# Mutating a minibinder against a YokE-like PH domain

The target is a YokE-like PH domain-containing protein from Spirochaetota.

Target sequence: MMVGIARGDKVAESRQGVREIKQRMQELYVYDLYGFRTETKALASVLYPYETINCFATGIHKGKRRMLVVTYYRIIIISTAFGSPADIVSINREKIQNPTYTKRFFTSSISFEADGTKYEFAMVSRRVLEMFIWALEQTLPIRN

Starting binder: MSEEIKELMEELRKLMNRLLALIFHLKPNSPKTLRKARELIKRIKKIMKKLKKMGGEAYEEDIREAKKMLKKIEKFLSSNE

Predicted starting complex, target first:
């Protein structure tokens, strides 16, 4: 269903998309990702109009701190390095296999597989584990 | 004694959470953040050493987890100096 897409005049690449993302963070009880400002700008530049974000998570993957975002359509993984463009990985939700998490006394991890690649994020907040699974359990988008 | 171990484990959890908040939710590359992170790491290591001396097998796996996390965090902090 593509109802309303033609009426959206907000492009994901504008700075005003950052304000919408910050508002969504508040709606999802994610406060103050201050250390991920560059990643948030990069996210705004790649979101589709009407792309609903259902989870924000942060963690360490392959030695880098990364922001992981689950939308209705996909997982977006963003990291930045000084002096370089943001590294953005986009994975359609239908390709996600074996999503799981492990609770530990101090912190938690999440993992999943896609296209033969294993993704494991360490030092993930316990608070977001169920939201991560919930976001991946939503009905997949109908493709037209 | 068992209560002392429990209190030290909870203090360890509090310090680890504070350390992670510094790394993920604040400006991780600032000199102030790095200084605070290193101070927290020192306190965490002191508590872990004390817990190891007290010999609680019930928490041995958790202490091992904390050591692994600290190594990853220290490696991350070194690459950002």
């Amino acid at each position: 269903m593509m109802v309303g897409i033609a009426r959206g005049d907000k492009v994901a690449e504008s700075r005003q998309g950052v304000r919408e993302i910050k508002q969504r963070m508040q709606e999802l009880y994610v406060y103050d990702l201050y250390g991920f400002r560059t990643e948030t700008k990069a996210l705004a530049s790649v979101l589709y109009p009407y792309e609903t974000i259902n989870c924000f998570a942060t963690g360490i993957h392959k030695g880098k701190r990364r922001m992981l975002v689950v939308t209705y359509y996909r997982i977006i993984i963003i990291s930045t390095a000084f002096g370089s463009p943001a590294d953005i990985v986009s994975i359609n939700r239908e390709k996600i296999q074996n999503p799981t998490y492990t609770k530990r006394f101090f912190t938690s991890s999440i993992s999943f597989e896609a296209d033969g690649t294993k993704y494991e994020f360490a030092m993930v907040s316990r608070r977001v584990l169920e939201m991560f699974i919930w976001a991946l359990e939503q009905t997949l988008p109908i493709r037209n | 004694m068992s209560e002392e171990i429990k209190e030290l484990m909870e203090e360890l959890r509090k310090l680890m959470n504070r350390l992670l908040a510094l790394i993920f939710h604040l400006k991780p590359n600032s000199p102030k953040t790095l200084r605070k992170a290193r101070e927290l790491i020192k306190r965490i290591k002191k508590i872990m050493k004390k817990l190891k001396k007290m010999g609680g097998e019930a928490y041995e796996e958790d202490i091992r987890e904390a050591k692994k996390m600290l190594k990853k965090i220290e490696k991350f902090l070194s690459s950002n100096e």

All structures and binding outcomes here are computed predictions, with no measured affinities behind them.

## Arg13Ile and Ile73Val

Do Arg13Ile and Ile73Val leave affinity intact? No, predicted affinity drops. In the parent sequence, Arg13 in helix 1 lies against target Phe105 and Phe106 and hydrogen-bonds to the Phe105 backbone, while Ile73 in helix 3 meets target Met123. Isoleucine cannot make that bond and valine has less reach, but the variant cannot be placed reliably, so the cause is uncertain.

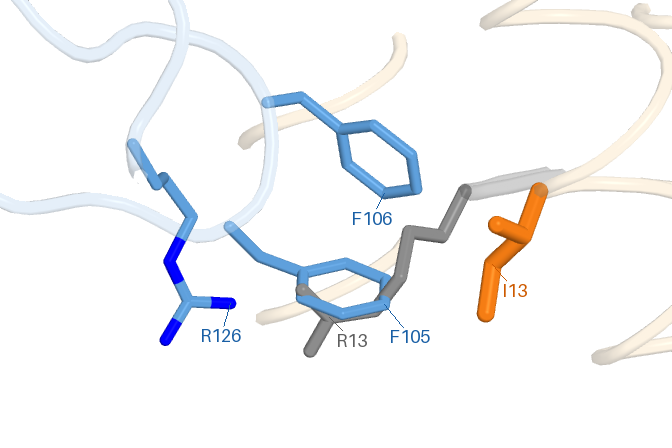
Arg13Ile near target Phe105, Phe106 and Arg126, with the old side chain gray, the new one orange and target residues blue. Dashes in these pictures mark polar contacts in a single prediction; only those that persist from model to model count as bonds in the text.

## Arg64Glu and Lys68Asp

Where does the Arg64Glu and Lys68Asp variant stand relative to the parent sequence? Far ahead in predicted binding, and both mutations are kept. Neither helix 3 position holds a steady target contact before or after. Nearby, however, binder Glu65 gains hydrogen bonds to the backbone of target Phe105 and Phe106, while binder Glu61 loses its salt bridge to target Arg104. A more negative helix may sit better beside this arginine-bearing loop.

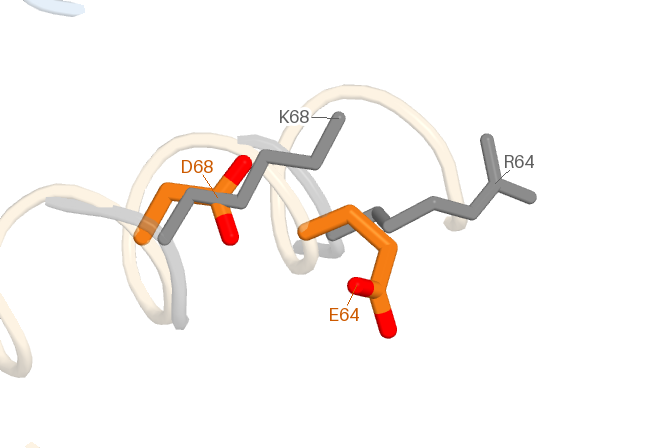
Arg64Glu and Lys68Asp, with no target residue close enough to draw.

## Arg13Phe, Phe24Tyr and Leu26Ile

Is the binder improved by Arg13Phe, Phe24Tyr and Leu26Ile? It appears not; predicted binding worsens. Tyr24 in helix 1 adds hydrogen bonds to the backbone of target Gly59 and Met123, and the backbone of loop residue Ile26 bonds to target Arg65. But Phe13 cannot reproduce arginine's bond to target Phe105, and binder Glu65 loses one to target Thr107. These losses may outweigh the gains.

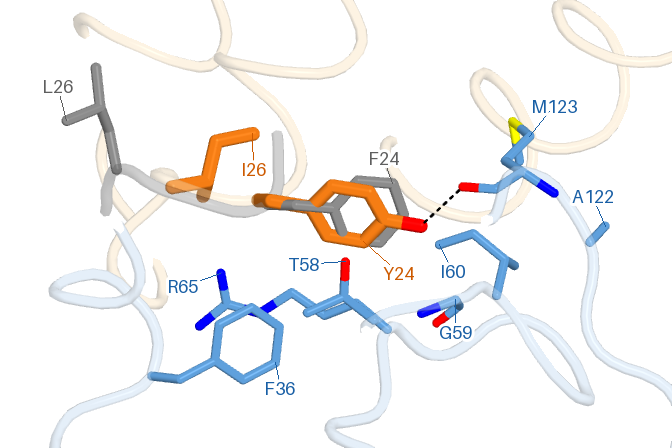
Phe24Tyr and Leu26Ile with target Phe36, Thr58, Gly59, Ile60, Arg65 and Met123.

## Ala66Ile and Lys72Val

Does affinity survive Ala66Ile and Lys72Val in helix 3? No, it is predicted to fall. Val72 adds target Ile60 to its Met123 contact, and Ile66 touches target Phe106 as alanine did. Yet binder Arg13 loses its bond to Phe105 and its contact with Phe106, suggesting that the bulkier Ile66 crowds this loop.

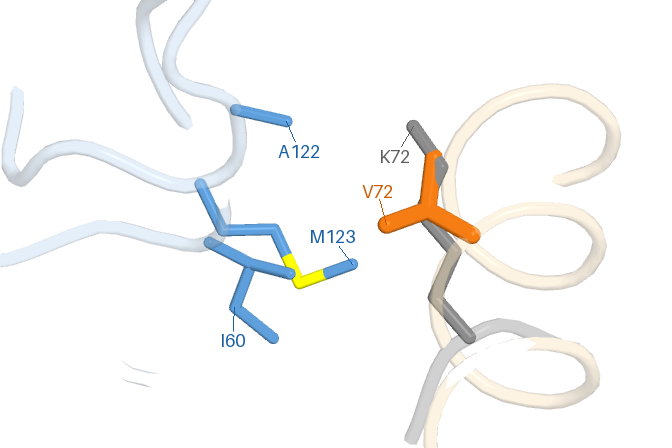
Lys72Val beside target Ile60, Ala122 and Met123.

## Leu26Phe and Lys75Glu

How do Leu26Phe and Lys75Glu compare with the parent sequence? They come out ahead in predicted binding and carry forward. Loop residue 26 only grazes target Arg65 in either form, and position 75 in helix 3 has no lasting target contact. The contacts do not explain the gain, though the binder again becomes more negative.

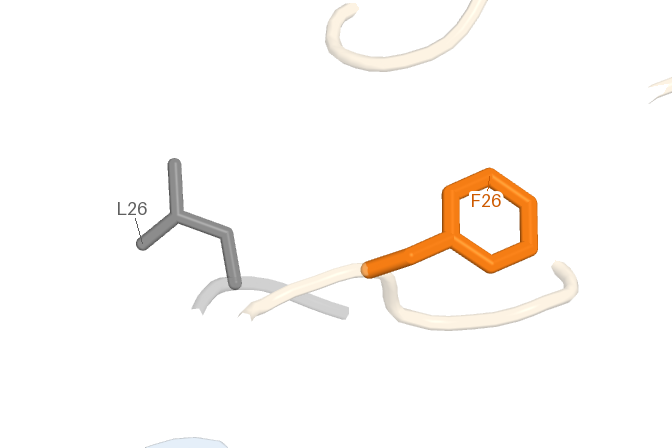
Leu26Phe, with the old binder laid onto the new pose and no target residue near enough to draw.

## Phe24Glu and Asp62Thr

Do Phe24Glu and Asp62Thr make a better binder? It appears not; predicted binding is far worse. Phe24 covers a patch formed by target Phe36 and strand residues Thr58, Gly59, Ile60 and Arg65. Glutamate gives this up and brings negative charge near target Asp32, the likely source of harm. Thr62 in helix 3 keeps its contact with target Phe105 and adds Phe106.

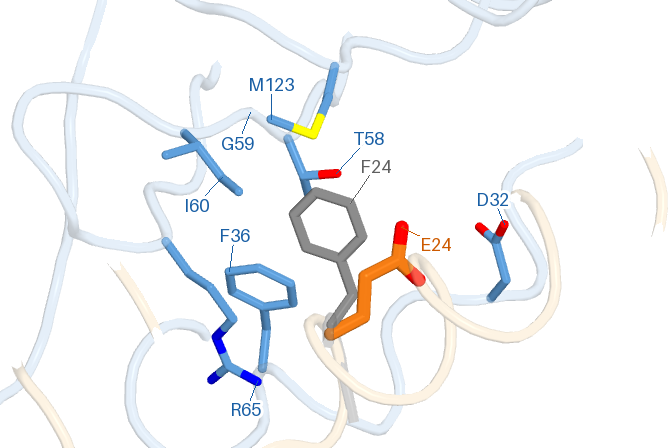
Phe24Glu with target Asp32, Phe36, Thr58, Ile60 and Arg65.

## Met16Ile and Ile23Gln

Is affinity preserved with Met16Ile and Ile23Gln in helix 1? No, the prediction shows a large drop. Ile16 still meets target Phe106, and position 23 stays at the edge of the interface. Elsewhere, binder Phe24 loses target Ile60 and binder Met69 loses Phe106. A branched residue at 16 or a polar one at 23 may unsettle neighbouring side chains.

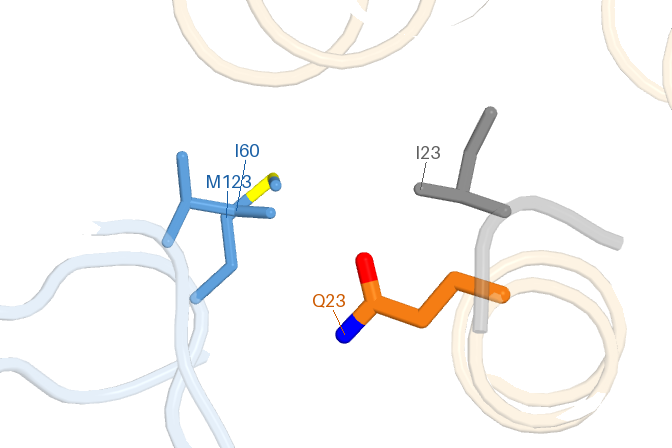
Ile23Gln near target Ile60 and Met123.

## Lys72Thr and Phe76Met

Where do Lys72Thr and Phe76Met in helix 3 place the binder? Ahead of the parent sequence in predicted affinity, so both stay. Thr72 retains target Met123, gives up Ala122 and removes a positive charge. Position 76 shifts from target Arg65 to Ile60 and Gly63, where flexible methionine may fit better than a rigid ring.

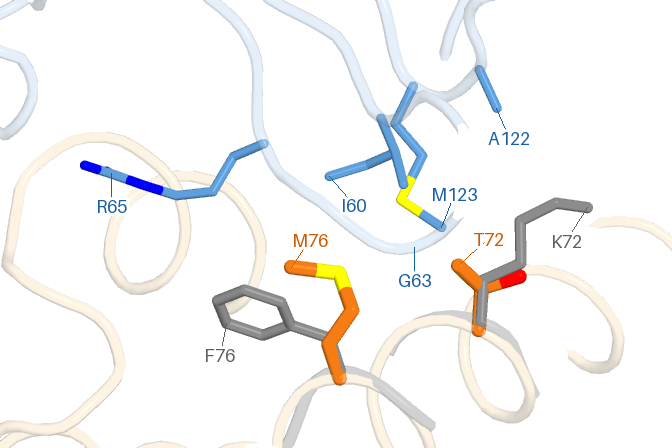
Phe76Met and Lys72Thr with target Ile60, Gly63, Arg65, Ala122 and Met123.

## Glu7Arg and Ser79Asn

Is the binder improved by Glu7Arg and Ser79Asn? It appears not; predicted binding hardly changes, and the parent sequence stands. Neither position, in helices 1 and 3 respectively, engages the target steadily before or after. Added positive charge is evidently not costly everywhere.

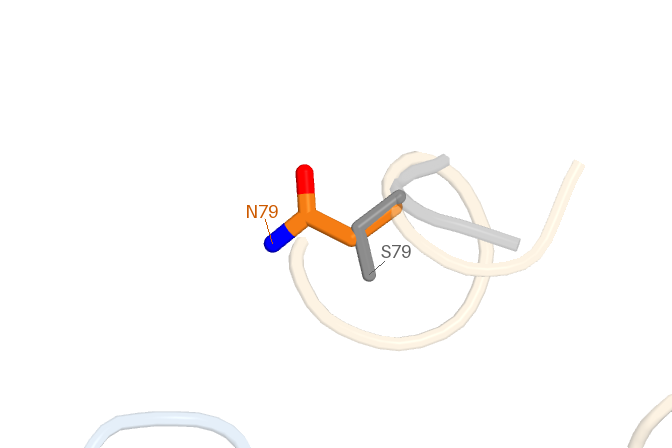
Ser79Asn, with no target residue within drawing distance.

## Met69Ala and Ile73Tyr

Do Met69Ala and Ile73Tyr leave affinity intact? No, modelled affinity falls sharply. Met69 in helix 3 spans target Phe106, Thr107 and Met123, whereas alanine reaches only Met123, probably leaving a gap. The larger Tyr73 touches Met123 as isoleucine did and finds no new partner.

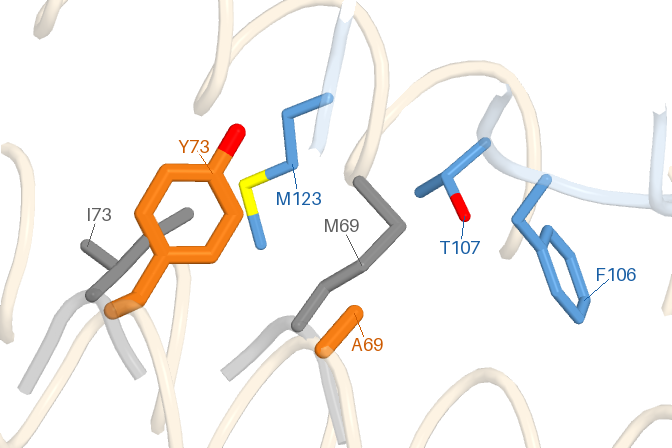
Met69Ala and Ile73Tyr facing target Phe106, Thr107 and Met123.

## Phe26Gln and Pro28Met

How does the Phe26Gln and Pro28Met variant rank? About level with the parent sequence in predicted binding, and it is not adopted. Both original loop residues merely brush target Arg65. Gln26 remains peripheral and Met28 has no steady contact, so these positions seem to contribute little directly.

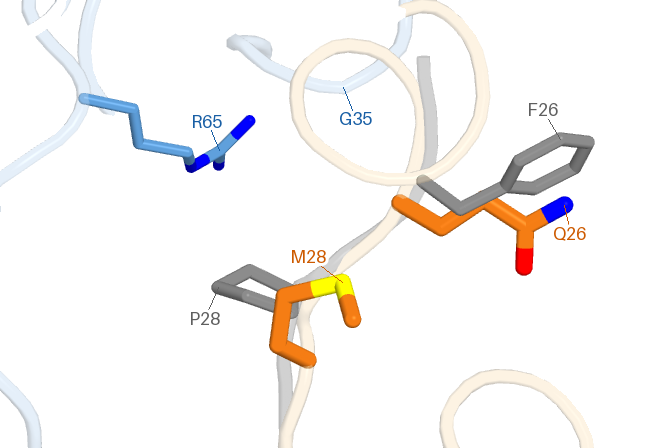
Phe26Gln and Pro28Met near target Gly35 and Arg65.

## Glu65Val and Met76Pro

Do Glu65Val and Met76Pro help? It appears not; predicted binding is much worse, and no dependable bound structure emerges. Valine cannot supply binder Glu65's hydrogen bonds to target Phe105, Phe106 and Thr107. Proline removes the methionine resting on target Ile60 and Gly63 and may distort helix 3. Either could be responsible.

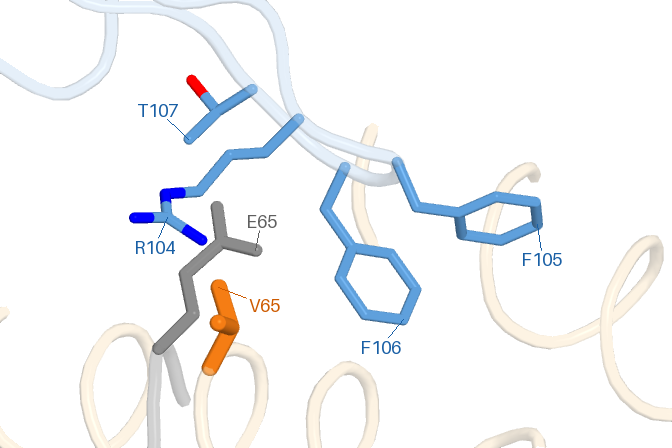
Glu65Val beside the target loop from Arg104 to Thr107.

## Arg13Val and Glu65Phe

Does affinity hold with Arg13Val and Glu65Phe? No, it is predicted to drop steeply. Binder Phe65 still lies against target Arg104 and Phe106, but glutamate's hydrogen bonds vanish. Val13 keeps target Phe106 and loses Phe105. Nonpolar contact alone seems a poor substitute for bonding to this loop's backbone.

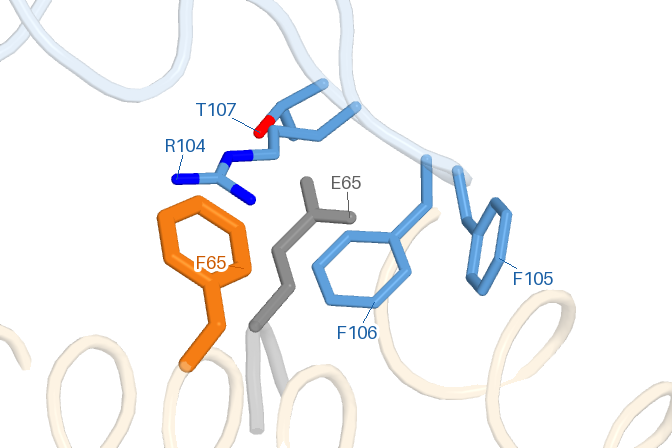
Glu65Phe with target Arg104, Phe105, Phe106 and Thr107.

## Leu20Ile, Phe24Tyr and Met69Ile

Where does a variant with Leu20Ile, Phe24Tyr and Met69Ile stand? Ahead in predicted affinity, and it becomes the parent sequence. Ile20 in helix 1 keeps target Met123, and Ile69 still spans Phe106 and Met123, though it loses Thr107. Tyr24 covers much the same patch as phenylalanine while bonding to the backbone of target Gly59 and Met123. Its hydroxyl plausibly helps, and its earlier setback may reflect the accompanying mutations.

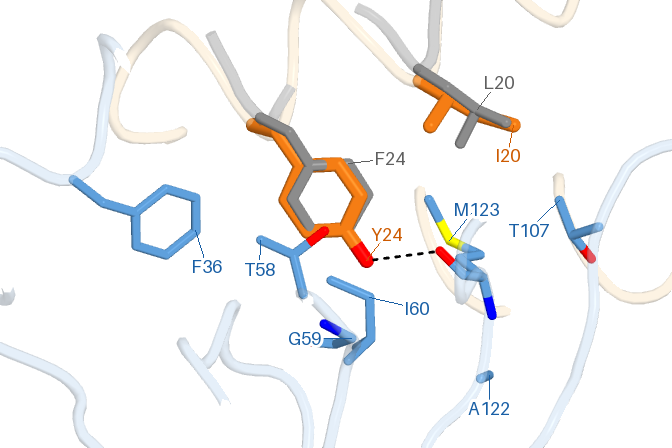
Phe24Tyr and Leu20Ile with target Phe36, Thr58, Gly59, Ile60, Thr107 and Met123.

## Arg13Ile and Tyr24Arg

Is the binder improved by Arg13Ile and Tyr24Arg? It appears not; predicted binding is about the same, so neither is kept. Ile13 touches target Phe105 and Phe106 without arginine's hydrogen bond, but also without its possible repulsion from target Arg126. Arg24 leaves the patch tyrosine covered, yet still bonds to the target's Met123 backbone and reaches Ser125. Neither original side chain seems indispensable, although opposing effects could cancel.

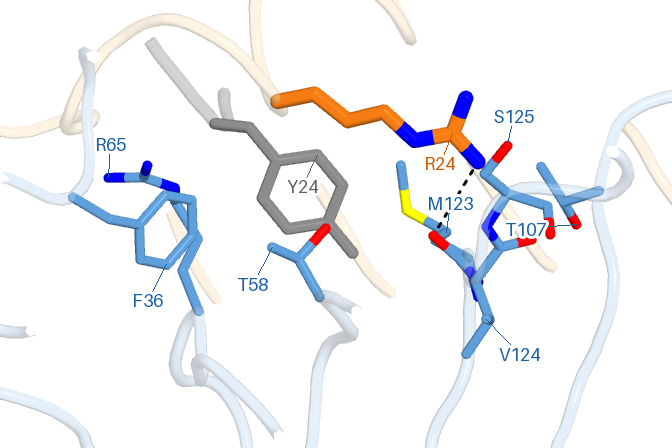
Tyr24Arg with target Phe36, Thr58, Arg65, Met123 and Ser125.

## Tyr24Phe, Glu65Asp and Met76Asn

Do Tyr24Phe, Glu65Asp and Met76Asn preserve affinity? No, computed affinity declines. Phe24 lacks the hydroxyl that bonds to target Gly59 and Met123. The shorter binder Asp65 forms a salt bridge with target Arg104 and keeps its bonds to Phe105 and Phe106, but loses Thr107. Asn76 trades nonpolar contact with target Ile60 for a bond to the Gly63 backbone. Any of these could contribute.

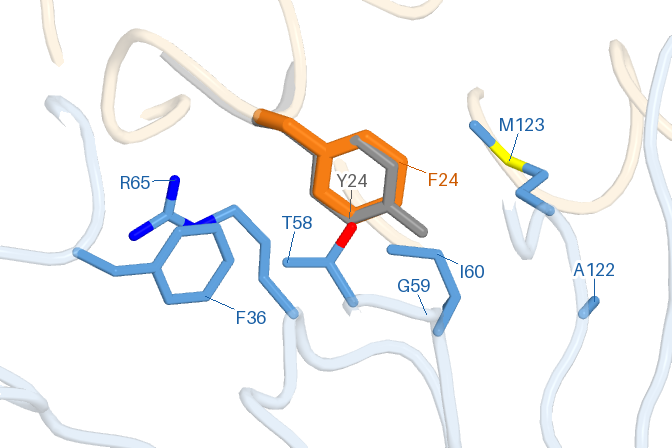
Tyr24Phe with target Phe36, Thr58, Gly59, Ile60, Arg65 and Met123.

## Ala58Glu, Glu60Ala and Asp62Thr

How do Ala58Glu, Glu60Ala and Asp62Thr compare with the parent sequence? Roughly level in predicted binding, and they are set aside. Binder positions 58, in a loop, and 60, in helix 3, have no steady target contacts. Thr62 gains target Phe106 while binder Arg13 and Ala66 lose it, and Arg13's backbone bond to Phe105 disappears. Threonine's tolerance here points to Phe24Glu as the cause of the earlier large loss.

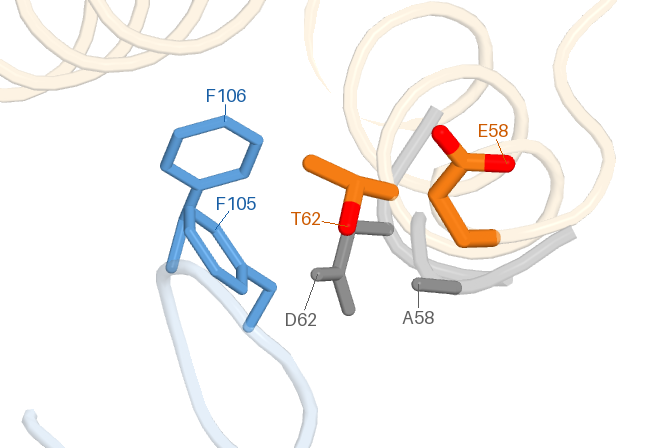
Asp62Thr and Ala58Glu, shown with target Phe105 and Phe106.

## What this target wants from a binder

The best design, predicted to bind far better than the start, carries Leu20Ile, Phe24Tyr, Leu26Phe, Arg64Glu, Lys68Asp, Met69Ile, Lys72Thr, Lys75Glu and Phe76Met.

Final binder: MSEEIKELMEELRKLMNRLIALIYHFKPNSPKTLRKARELIKRIKKIMKKLKKMGGEAYEEDIEEAKDILKTIEEMLSSNE

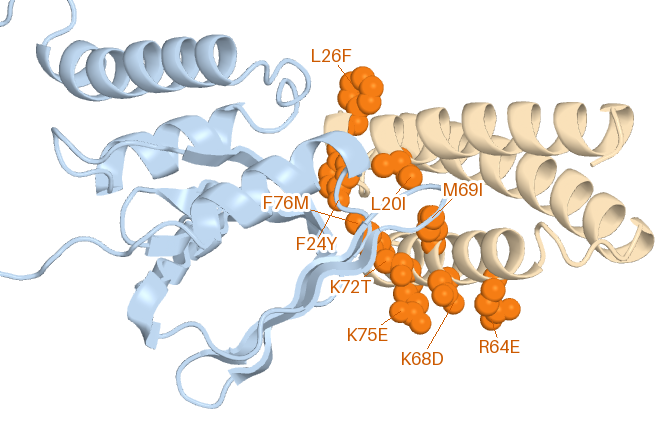
The final complex, with the target pale blue, the binder pale orange and side chains changed from the start as orange spheres.

At the target's Arg104–Thr107 loop, the predictions favor glutamate at binder position 65 for backbone hydrogen bonds, alongside Asp68, which pairs with Arg104 in the final model. Binder Met9, Leu12, Arg13, Met16, Asp62 and a small Ala66 surround the loop's phenylalanines. Around target Met123, medium-sized nonpolar side chains are favored at binder positions 20, 69 and 73, with threonine at 72.

On the target's strands, the predictions favor tyrosine at binder position 24, combining ring contact with hydrogen bonding, though arginine appears tolerable. Methionine at 76 suits target Ile60 and Gly63. Removing positive charge from helix 3 accompanies several predicted gains.

The predictions argue against glutamate at binder position 24, nonpolar residues at 65, alanine at 69, proline at 76 and extra bulk at 66. They also urge caution at 16, 23 and 73. Every mutation comes with at least one other, so each of these preferences is an inference.